Designing a minibinder against an Actinomycetes carrier domain-containing protein

The target was a carrier domain-containing protein from Actinomycetes, with this sequence: MDTRFTSRSPEISPREVSVVAQAWDDRFEKVLREAVPALPADTPLLPDLQLIAAGLDSVGIVKLMMRLEQEYRTEFAFELLNFQIFSTPATLWDAVSGALARTGTAGTDA

The starting binder had this sequence: SVSAAELEAIKKEAKALILLVLTPPEYGIKDPEIRRALYERLQEIVDILKEVIGENGELREEAERIYNAVMAAINQ

Here is the predicted structure of the unmutated complex.
Amino acid sequence: MDTRFTSRSPEISPREVSVVAQAWDDRFEKVLREAVPALPADTPLLPDLQLIAAGLDSVGIVKLMMRLEQEYRTEFAFELLNFQIFSTPATLWDAVSGALARTGTAGTDA
Amino acid sequence: SVSAAELEAIKKEAKALILLVLTPPEYGIKDPEIRRALYERLQEIVDILKEVIGENGELREEAERIYNAVMAAINQ
């Protein structure tokens, strides 16, 4: 008779955690830090960092979009443009990844 | 009439204006006169796009995509 609730913590493999924790490359970090100059260079760019609180404003958002489109040779779809994609590094990277999946792969198979 | 290069420039301008307008004033442009000017420019872009769409040429589909996005931002 076992009346205790046995709660197993969800097991996440080290590989799965690593994939979720680091989805982007150094280009993304460089561009993002340029758009948020008040962010200290030694502060890690965590996926849930609140970019507005860190100093991202509307001009920075526009520059960030343009720089990401240039660096990744892709376009954000108009239908997906909204303020919320710029909330955190994770939401922004999801938008970049979506743009790459939609348009970038069609012409870049070189 | 509008060339493919001019439409590409309009597309880039529209993206920037849409983000400026959709960013809440708390985190962006607060001055109501400047915000009004942003909406006026978006409306000017709408008028240009209507002409391109009405010409029903090879730029129509791209102009319609831009038009729909700009109208969504104006109407929120």
């Amino acid at each position: 008779m076992d009346t205790r609730f046995t709660s197993r913590s969800p097991e996440i493999s080290p590989r799965e955690v690593s994939v979720v924790a680091q989805a982007w490359d150094d280009r993304f970090e460089k561009v993002l830090r340029e758009a948020v100059p008040a962010l200290p260079a030694d502060t890690p760019l965590l996926p849930d960092l609140q970019l507005i609180a860190a100093g991202l404003d509307s001009v920075g958002i526009v520059k960030l979009m343009m720089r990401l489109e240039q660096e990744y040779r892709t376009e954000f779809a108009f239908e997906l443009l909204n303020f919320q994609i710029f909330s955190t590094p994770a939401t922004l990277w999801d938008a970049v990844s979506g743009a790459l999946a939609r348009t970038g792969t069609a012409g870049t198979d070189a | 009439s509008v060339s493919a290069a001019e439409l590409e420039a309009i597309k880039k301008e529209a993206k920037a204006l849409i983000l400026l307008v959709l960013t809440p004033p708390e985190y962006g442009i607060k001055d109501p006169e400047i915000r009004r000017a942003l909406y006026e420019r978006l409306q000017e872009i709408v008028d240009i796009l209507k002409e391109v769409i009405g010409e029903n040429g090879e730029l129509r589909e791209e102009a319609e995509r831009i038009y729909n996005a700009v109208m969504a931002a104006i109407n929120q």

Every structure and binding outcome here came from prediction, and none was measured.

1. Following Gly28His+Ile29Asn+Arg65Ile+Ile66Met, the complex was predicted to be less stable than with the starting design, our first parent. Binder positions 28 and 29, in a loop, still only grazed target Ser58. On the binder's third helix, Ile65 brushed target Phe78, and Met66 rested against it as isoleucine had. Binder Tyr27, however, lost its backbone hydrogen bond to Ser58, perhaps because the neighboring substitutions reshaped the loop. We cannot single out any of the four.

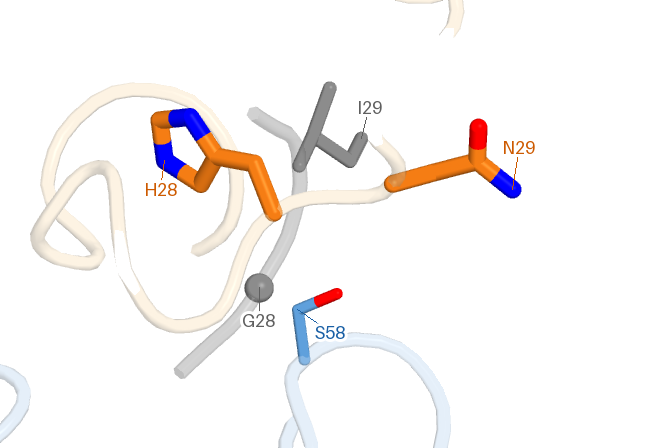
Gly28His+Ile29Asn near target Ser58, with old side chains in gray, new ones in orange and target residues in blue. In every panel, a dashed line is a polar contact in that particular model; the discussion ignores those that don't recur across predictions.

2. Here's what Tyr27Leu did to the binder: it lowered predicted affinity. Leucine kept this loop position's contacts with target Ile52 and Phe83, but the backbone hydrogen bond to Ser58 disappeared. A side chain does not make that bond itself, so the larger aromatic ring may have held the backbone in place for it.

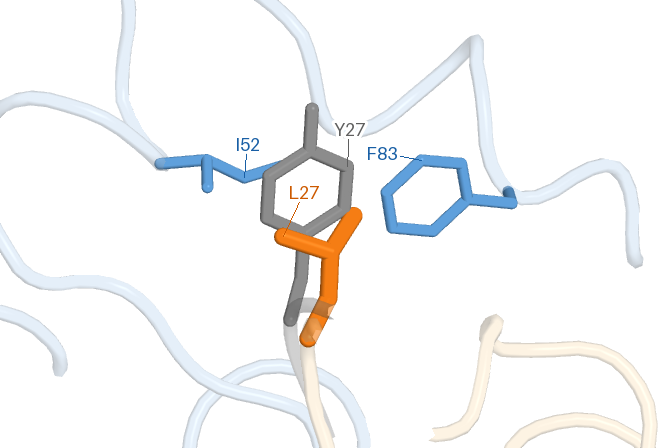
Tyr27Leu beside target Ile52 and Phe83.

3. The modelled interaction between the target and the Glu8Ser variant was essentially unaffected. Glu8, on the binder's first helix, had sat near the like charge of target Glu75, whereas serine made no lasting contact. Any repulsion there apparently cost little, and the parent stayed.

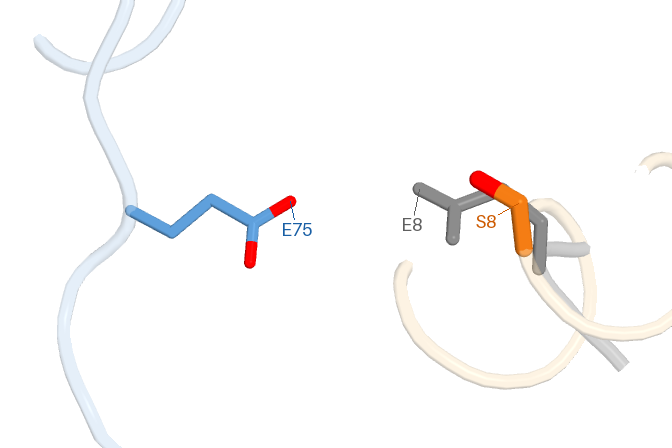
Glu8Ser near target Glu75.

4. Carrying Lys11Glu, the binder was predicted to bind far worse than the parent. On the first helix, Lys11 had formed a salt bridge with target Glu75 and leaned on Phe78. Glutamate gave up both and set one negative charge beside another, a likely source of the loss. Binder Val70 also replaced binder Ile66 against Phe78.

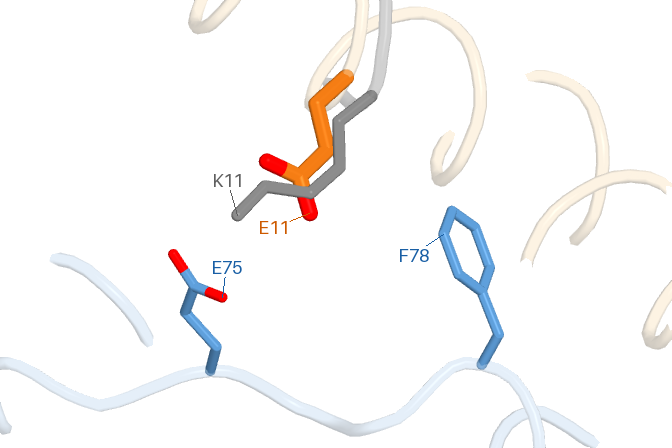
Lys11Glu with target Glu75 and Phe78.

5. Following Arg65Ile alone, the computed complex was more stable, and this candidate became the parent. Binder Arg65 had made no consistent contact, while isoleucine lightly touched target Phe78. A nonpolar neighbor plausibly suited that ring, although so faint a contact hardly explains the gain. In hindsight, the first candidate's loss probably involved its other substitutions.

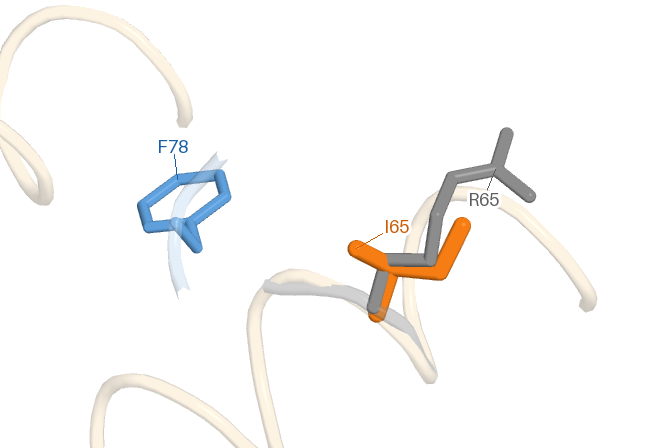
Arg65Ile near target Phe78.

6. Ala16Ser lowered the predicted affinity. The binder's alanine, on the first helix, had nestled against target Val62, whereas serine only skimmed Val62, Met65 and Met66. These nonpolar neighbors offer a hydroxyl group little in exchange for the water it sheds, which may account for the result.

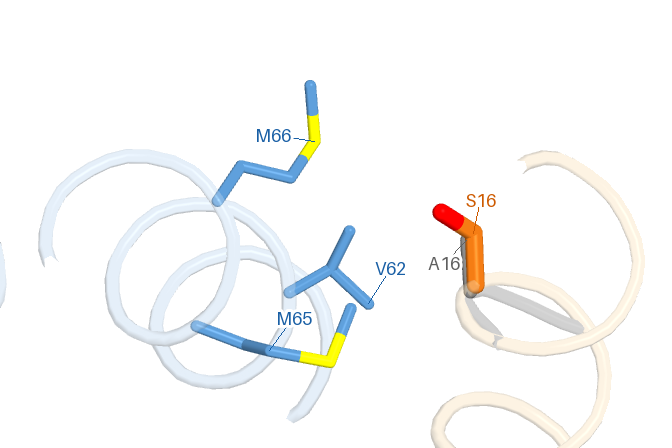
Ala16Ser facing target Val62, Met65 and Met66.

7. The modelled interaction with the Pro24Asp variant suffered greatly. Aspartate still lay against target Phe83, but binder Thr23 lost its contact with Ser58, and Tyr27 lost its backbone hydrogen bond to the same residue. Proline restricts the backbone, so it had probably braced this loop, and a carboxylate is also a poor partner for an aromatic face.

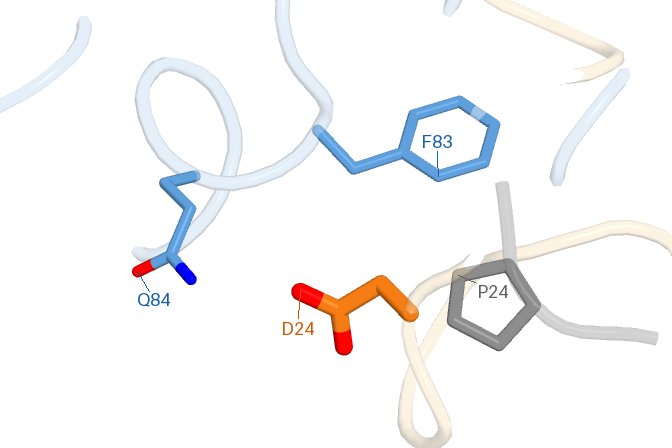
Pro24Asp beside target Phe83 and Gln84.

8. With Lys11Tyr, the binder was expected to bind much more weakly than the parent. Tyrosine made a hydrogen bond to target Glu75 and pressed against both Glu75 and Phe78, but the salt bridge was gone. Farther away, binder Thr23 and Tyr27 again lost their hold on Ser58. A neutral hydrogen bond seemed a poor replacement for the charge, and the bulky ring may have shifted the binder.

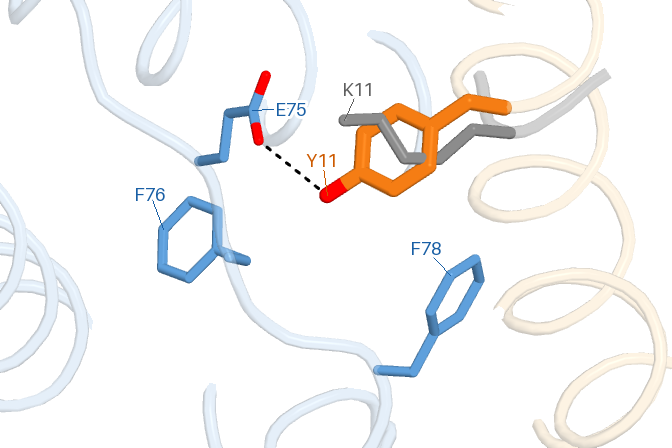
Lys11Tyr with target Glu75, Phe76 and Phe78.

9. After Glu8Gln, the complex was predicted to be about equally stable, and we kept the parent. Glutamine removed the like-charge pairing and only just reached target Glu75. Two neutral replacements had now made no clear difference, suggesting that binder position 8 mattered little.

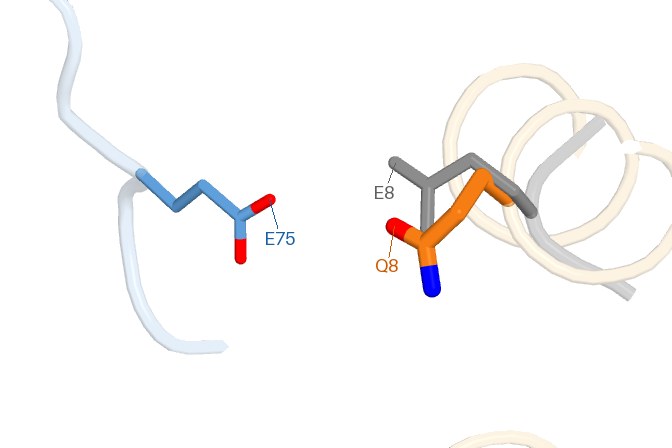
Glu8Gln near target Glu75.

10. Ala69Glu sharply lowered predicted affinity. This residue on the binder's third helix lay against target Phe78 both before and after, so the contacts alone did not explain the drop. One possibility is that a larger, charged side chain fitted badly beside the ring, with the acidic target Glu79 next along the chain.

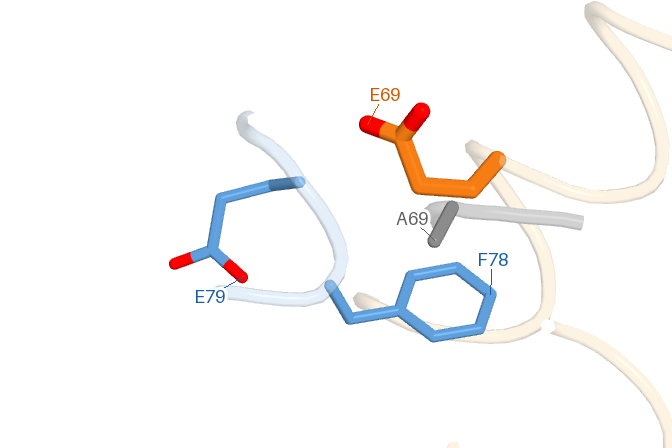
Ala69Glu beside target Phe78 and Glu79.

11. The predicted interaction with the Lys15Trp+Tyr27Ile+Ile29Ala+Ile66Phe variant suffered severely, and no reliable bound structure emerged. In the parent, Lys15 on the first helix had lain along target Met65, Phe78 and Leu81, formed a salt bridge with target Glu69 and hydrogen-bonded to the backbone of Phe76. Tryptophan could hardly reproduce all that. Still, the binder's loop and its Ile66 contact with Phe78 were altered too, so the cause remained open.

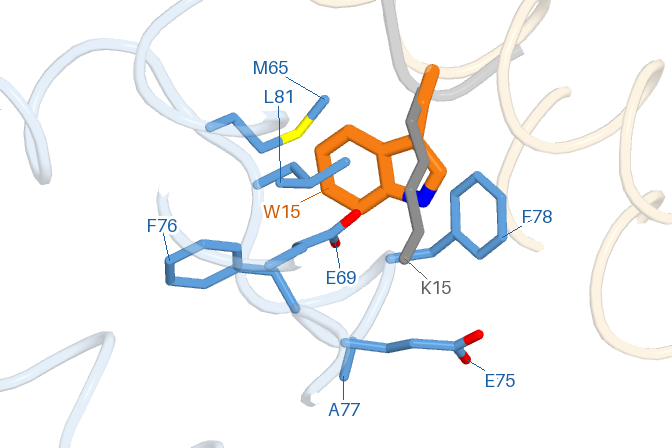
Lys15Trp laid onto the parent's pose, among target Met65, Glu69, Phe76, Phe78 and Leu81.

12. Carrying Lys15Tyr, the binder was predicted to bind far worse than the parent, and it could not be placed on the target with confidence. This time a single substitution sufficed. Lysine offers a slender hydrocarbon stem for nonpolar neighbors and a positive tip for target Glu69 and the Phe76 backbone, and the site appeared to need that combination.

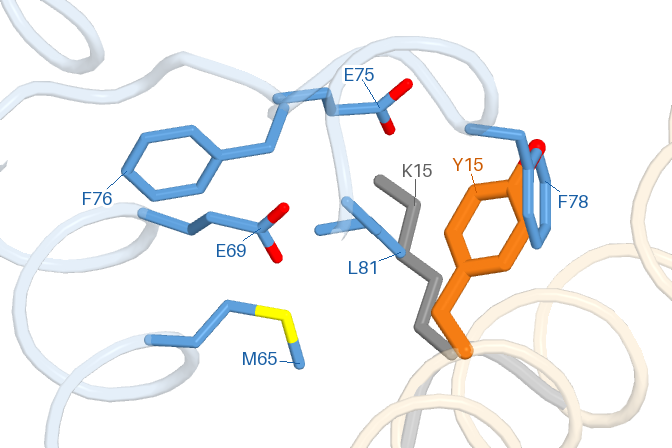
Lys15Tyr laid onto the parent's pose, among target Met65, Glu69, Phe76, Phe78 and Leu81.

13. Following Leu19Ile, the modelled complex was more stable, and the substitution was carried forward. Leucine, on the binder's first helix, had contacted target Ile61, Val62, Met65, Leu81 and Phe86. Isoleucine kept Ile61, Val62 and Met65 but let go of the others. Added contact therefore could not explain the gain, though branching nearer the backbone may have fitted this hydrophobic patch better.

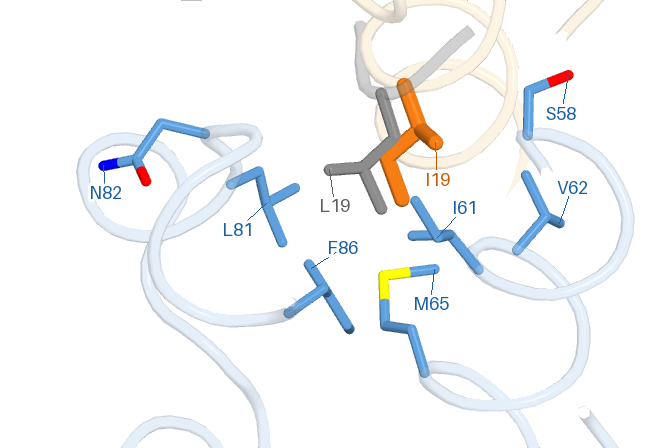
Leu19Ile among target Ile61, Val62, Met65, Leu81 and Phe86.

14. Here's what Ile19Val+Thr23Trp+Tyr27Trp+Ile66Val did: it greatly lowered predicted affinity. Both valines kept the contacts of the isoleucines they replaced. In the binder's loop, Trp23 added target Ile61 to its contacts with Ser58 and Phe83, while Trp27 held Ile52 and the Ser58 hydrogen bond but left Phe83. Binder Pro24 also lost Phe83, and binder Ala14 lost Phe78. The tryptophans may have crowded the loop, but none of these substitutions was tested alone.

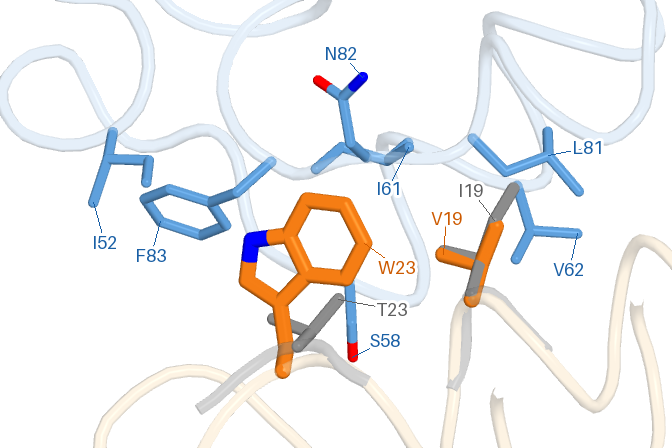
Thr23Trp and Ile19Val with target Ile52, Ser58, Ile61, Val62 and Phe83.

15. The computed interaction with the Lys15Arg+Ala16Met+Ile66Ala+Ala69Pro variant suffered badly, leaving no trustworthy structure of the complex. Arginine kept the charge at binder position 15 but changed its shape, and methionine added bulk where alanine had met target Val62. Beside target Phe78, one binder side chain shrank and another became a proline, which tends to disrupt helices. Any of these could have contributed.

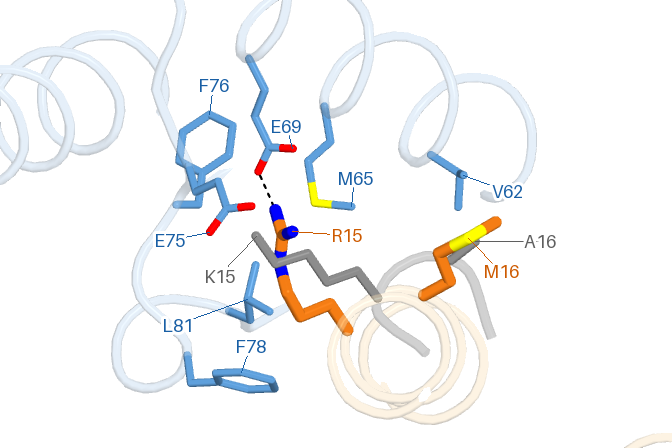
Lys15Arg and Ala16Met with target Val62, Met65, Glu69, Phe76 and Phe78.

16. With Ala16Glu+Ile19His+Tyr27Phe+Ile29Val, the binder was expected to bind far worse than the parent, and its position on the target was uncertain. Binder Ala16 and Ile19 had covered the nonpolar surface around target Val62, so charged and polar replacements were plausible causes. We could not separate them from the two milder loop substitutions.

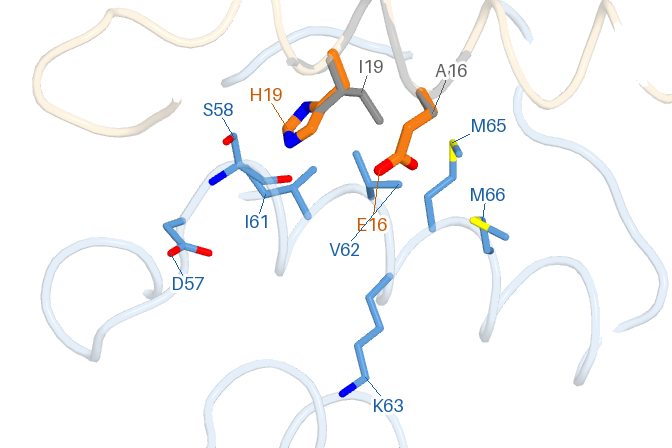
Ile19His and Ala16Glu laid onto the parent's pose, near target Ile61, Val62, Met65 and Met66.

17. Following Leu22Ile+Val46Ala+Arg60Ala+Ala69Gly, the complex was predicted to be more stable, giving us a new parent. On the binder's first helix, Leu22 had only brushed target Leu81, whereas isoleucine settled against Asn82. Binder positions 46 and 60, on the second and third helices, made no sustained target contact before or after, and Gly69 touched Phe78 more lightly than alanine had. The Asn82 contact may have helped, but the credit belonged to the set.

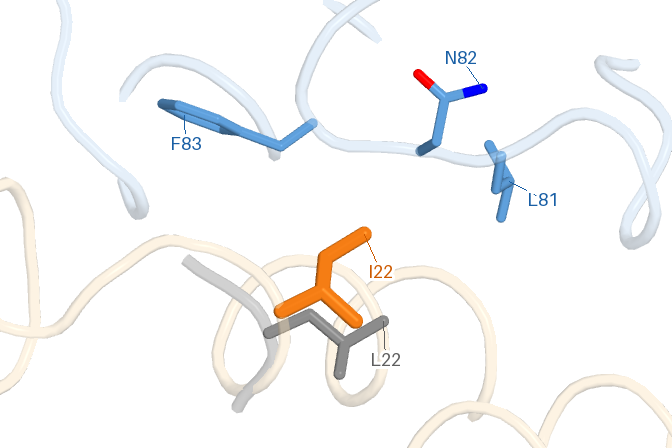
Leu22Ile with target Leu81, Asn82 and Phe83.

18. Lys15Trp+Leu20Tyr+Pro24Trp+Ile66Leu cut predicted affinity steeply, and no dependable binding arrangement was found. Large rings replaced binder Lys15, Leu20 (which had covered target Ser58, Val59 and Val62) and Pro24 (which had met Phe83), while position 66 changed shape beside Phe78. Earlier single substitutions at binder positions 15 and 24 had each been very costly, so this candidate told us little about the other two.

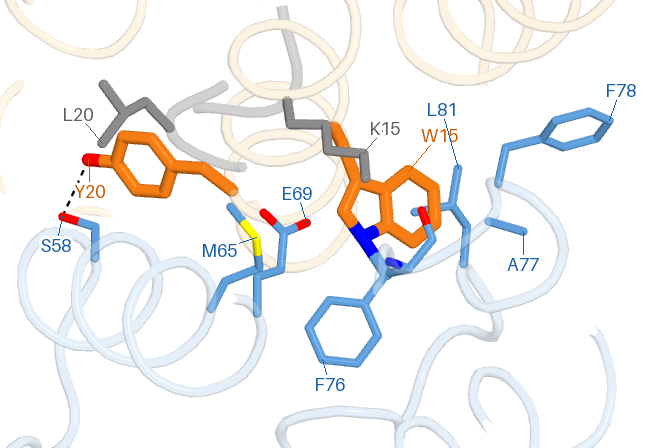
Lys15Trp and Leu20Tyr with target Ser58, Met65, Glu69, Phe76 and Phe78.

19. The modelled interaction between the target and the Lys11Ile variant suffered, and the parent stayed. Isoleucine preserved the contact with target Phe78 but could not form the salt bridge to Glu75. All three replacements of binder Lys11 had lost that bridge and fared worse, which pointed to the positive charge as important.

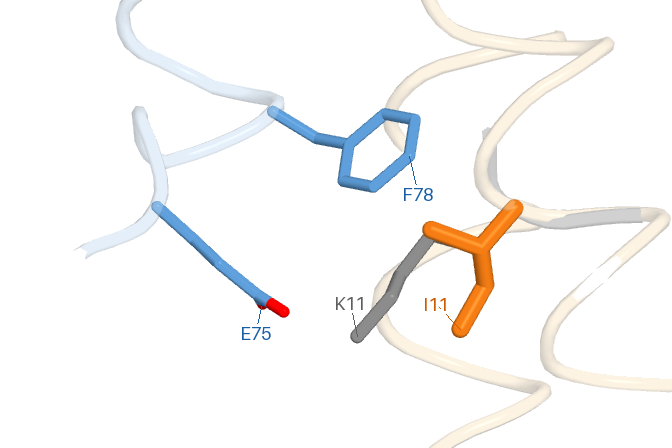
Lys11Ile with target Glu75 and Phe78.

The best design was candidate 17, which carried Leu19Ile+Leu22Ile+Val46Ala+Arg60Ala+Arg65Ile+Ala69Gly relative to the start. It was predicted to bind far better than the starting design, with a confidently modelled interface. Its sequence was: SVSAAELEAIKKEAKALIILVITPPEYGIKDPEIRRALYERLQEIADILKEVIGENGELAEEAEIIYNGVMAAINQ

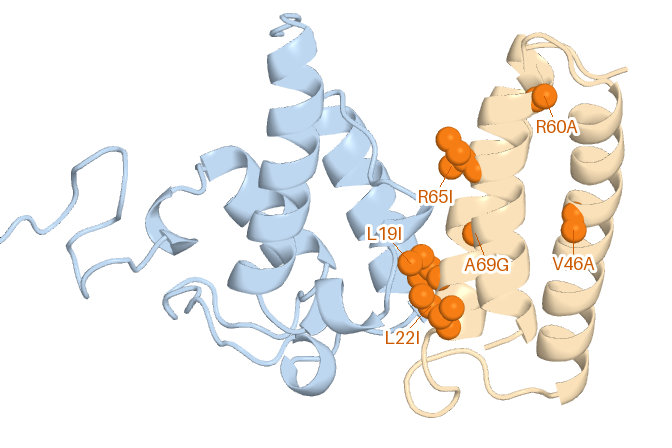
The final complex, with the target in pale blue, the binder in pale orange and side chains that differ from the start as orange spheres.

So what did this target want? The predictions favored a largely nonpolar binder face with two well-placed lysines: Lys11 paired with target Glu75, and Lys15 reaching target Glu69 and the Phe76 backbone. Their stems joined binder Ala14, Ile18, Ile65 and Ile66 around target Phe78. Binder Ala16, Ile19 and Leu20 supplied small or aliphatic side chains for the patch around target Ile61, Val62 and Met65, with Ile19 also reaching Phe86 in the final model and Ile22 meeting Asn82. In the binder's loop, Thr23, Pro24 and Tyr27 gathered around target Phe83, and every candidate seen to lose Tyr27's backbone hydrogen bond to Ser58 fared worse.

The predictions argued against replacing either lysine, putting a polar group at binder position 16, placing an acid at 24 or 69, and trading Tyr27 for leucine. Candidates with several new bulky rings also did poorly, while removing the charge at binder position 8 made little difference.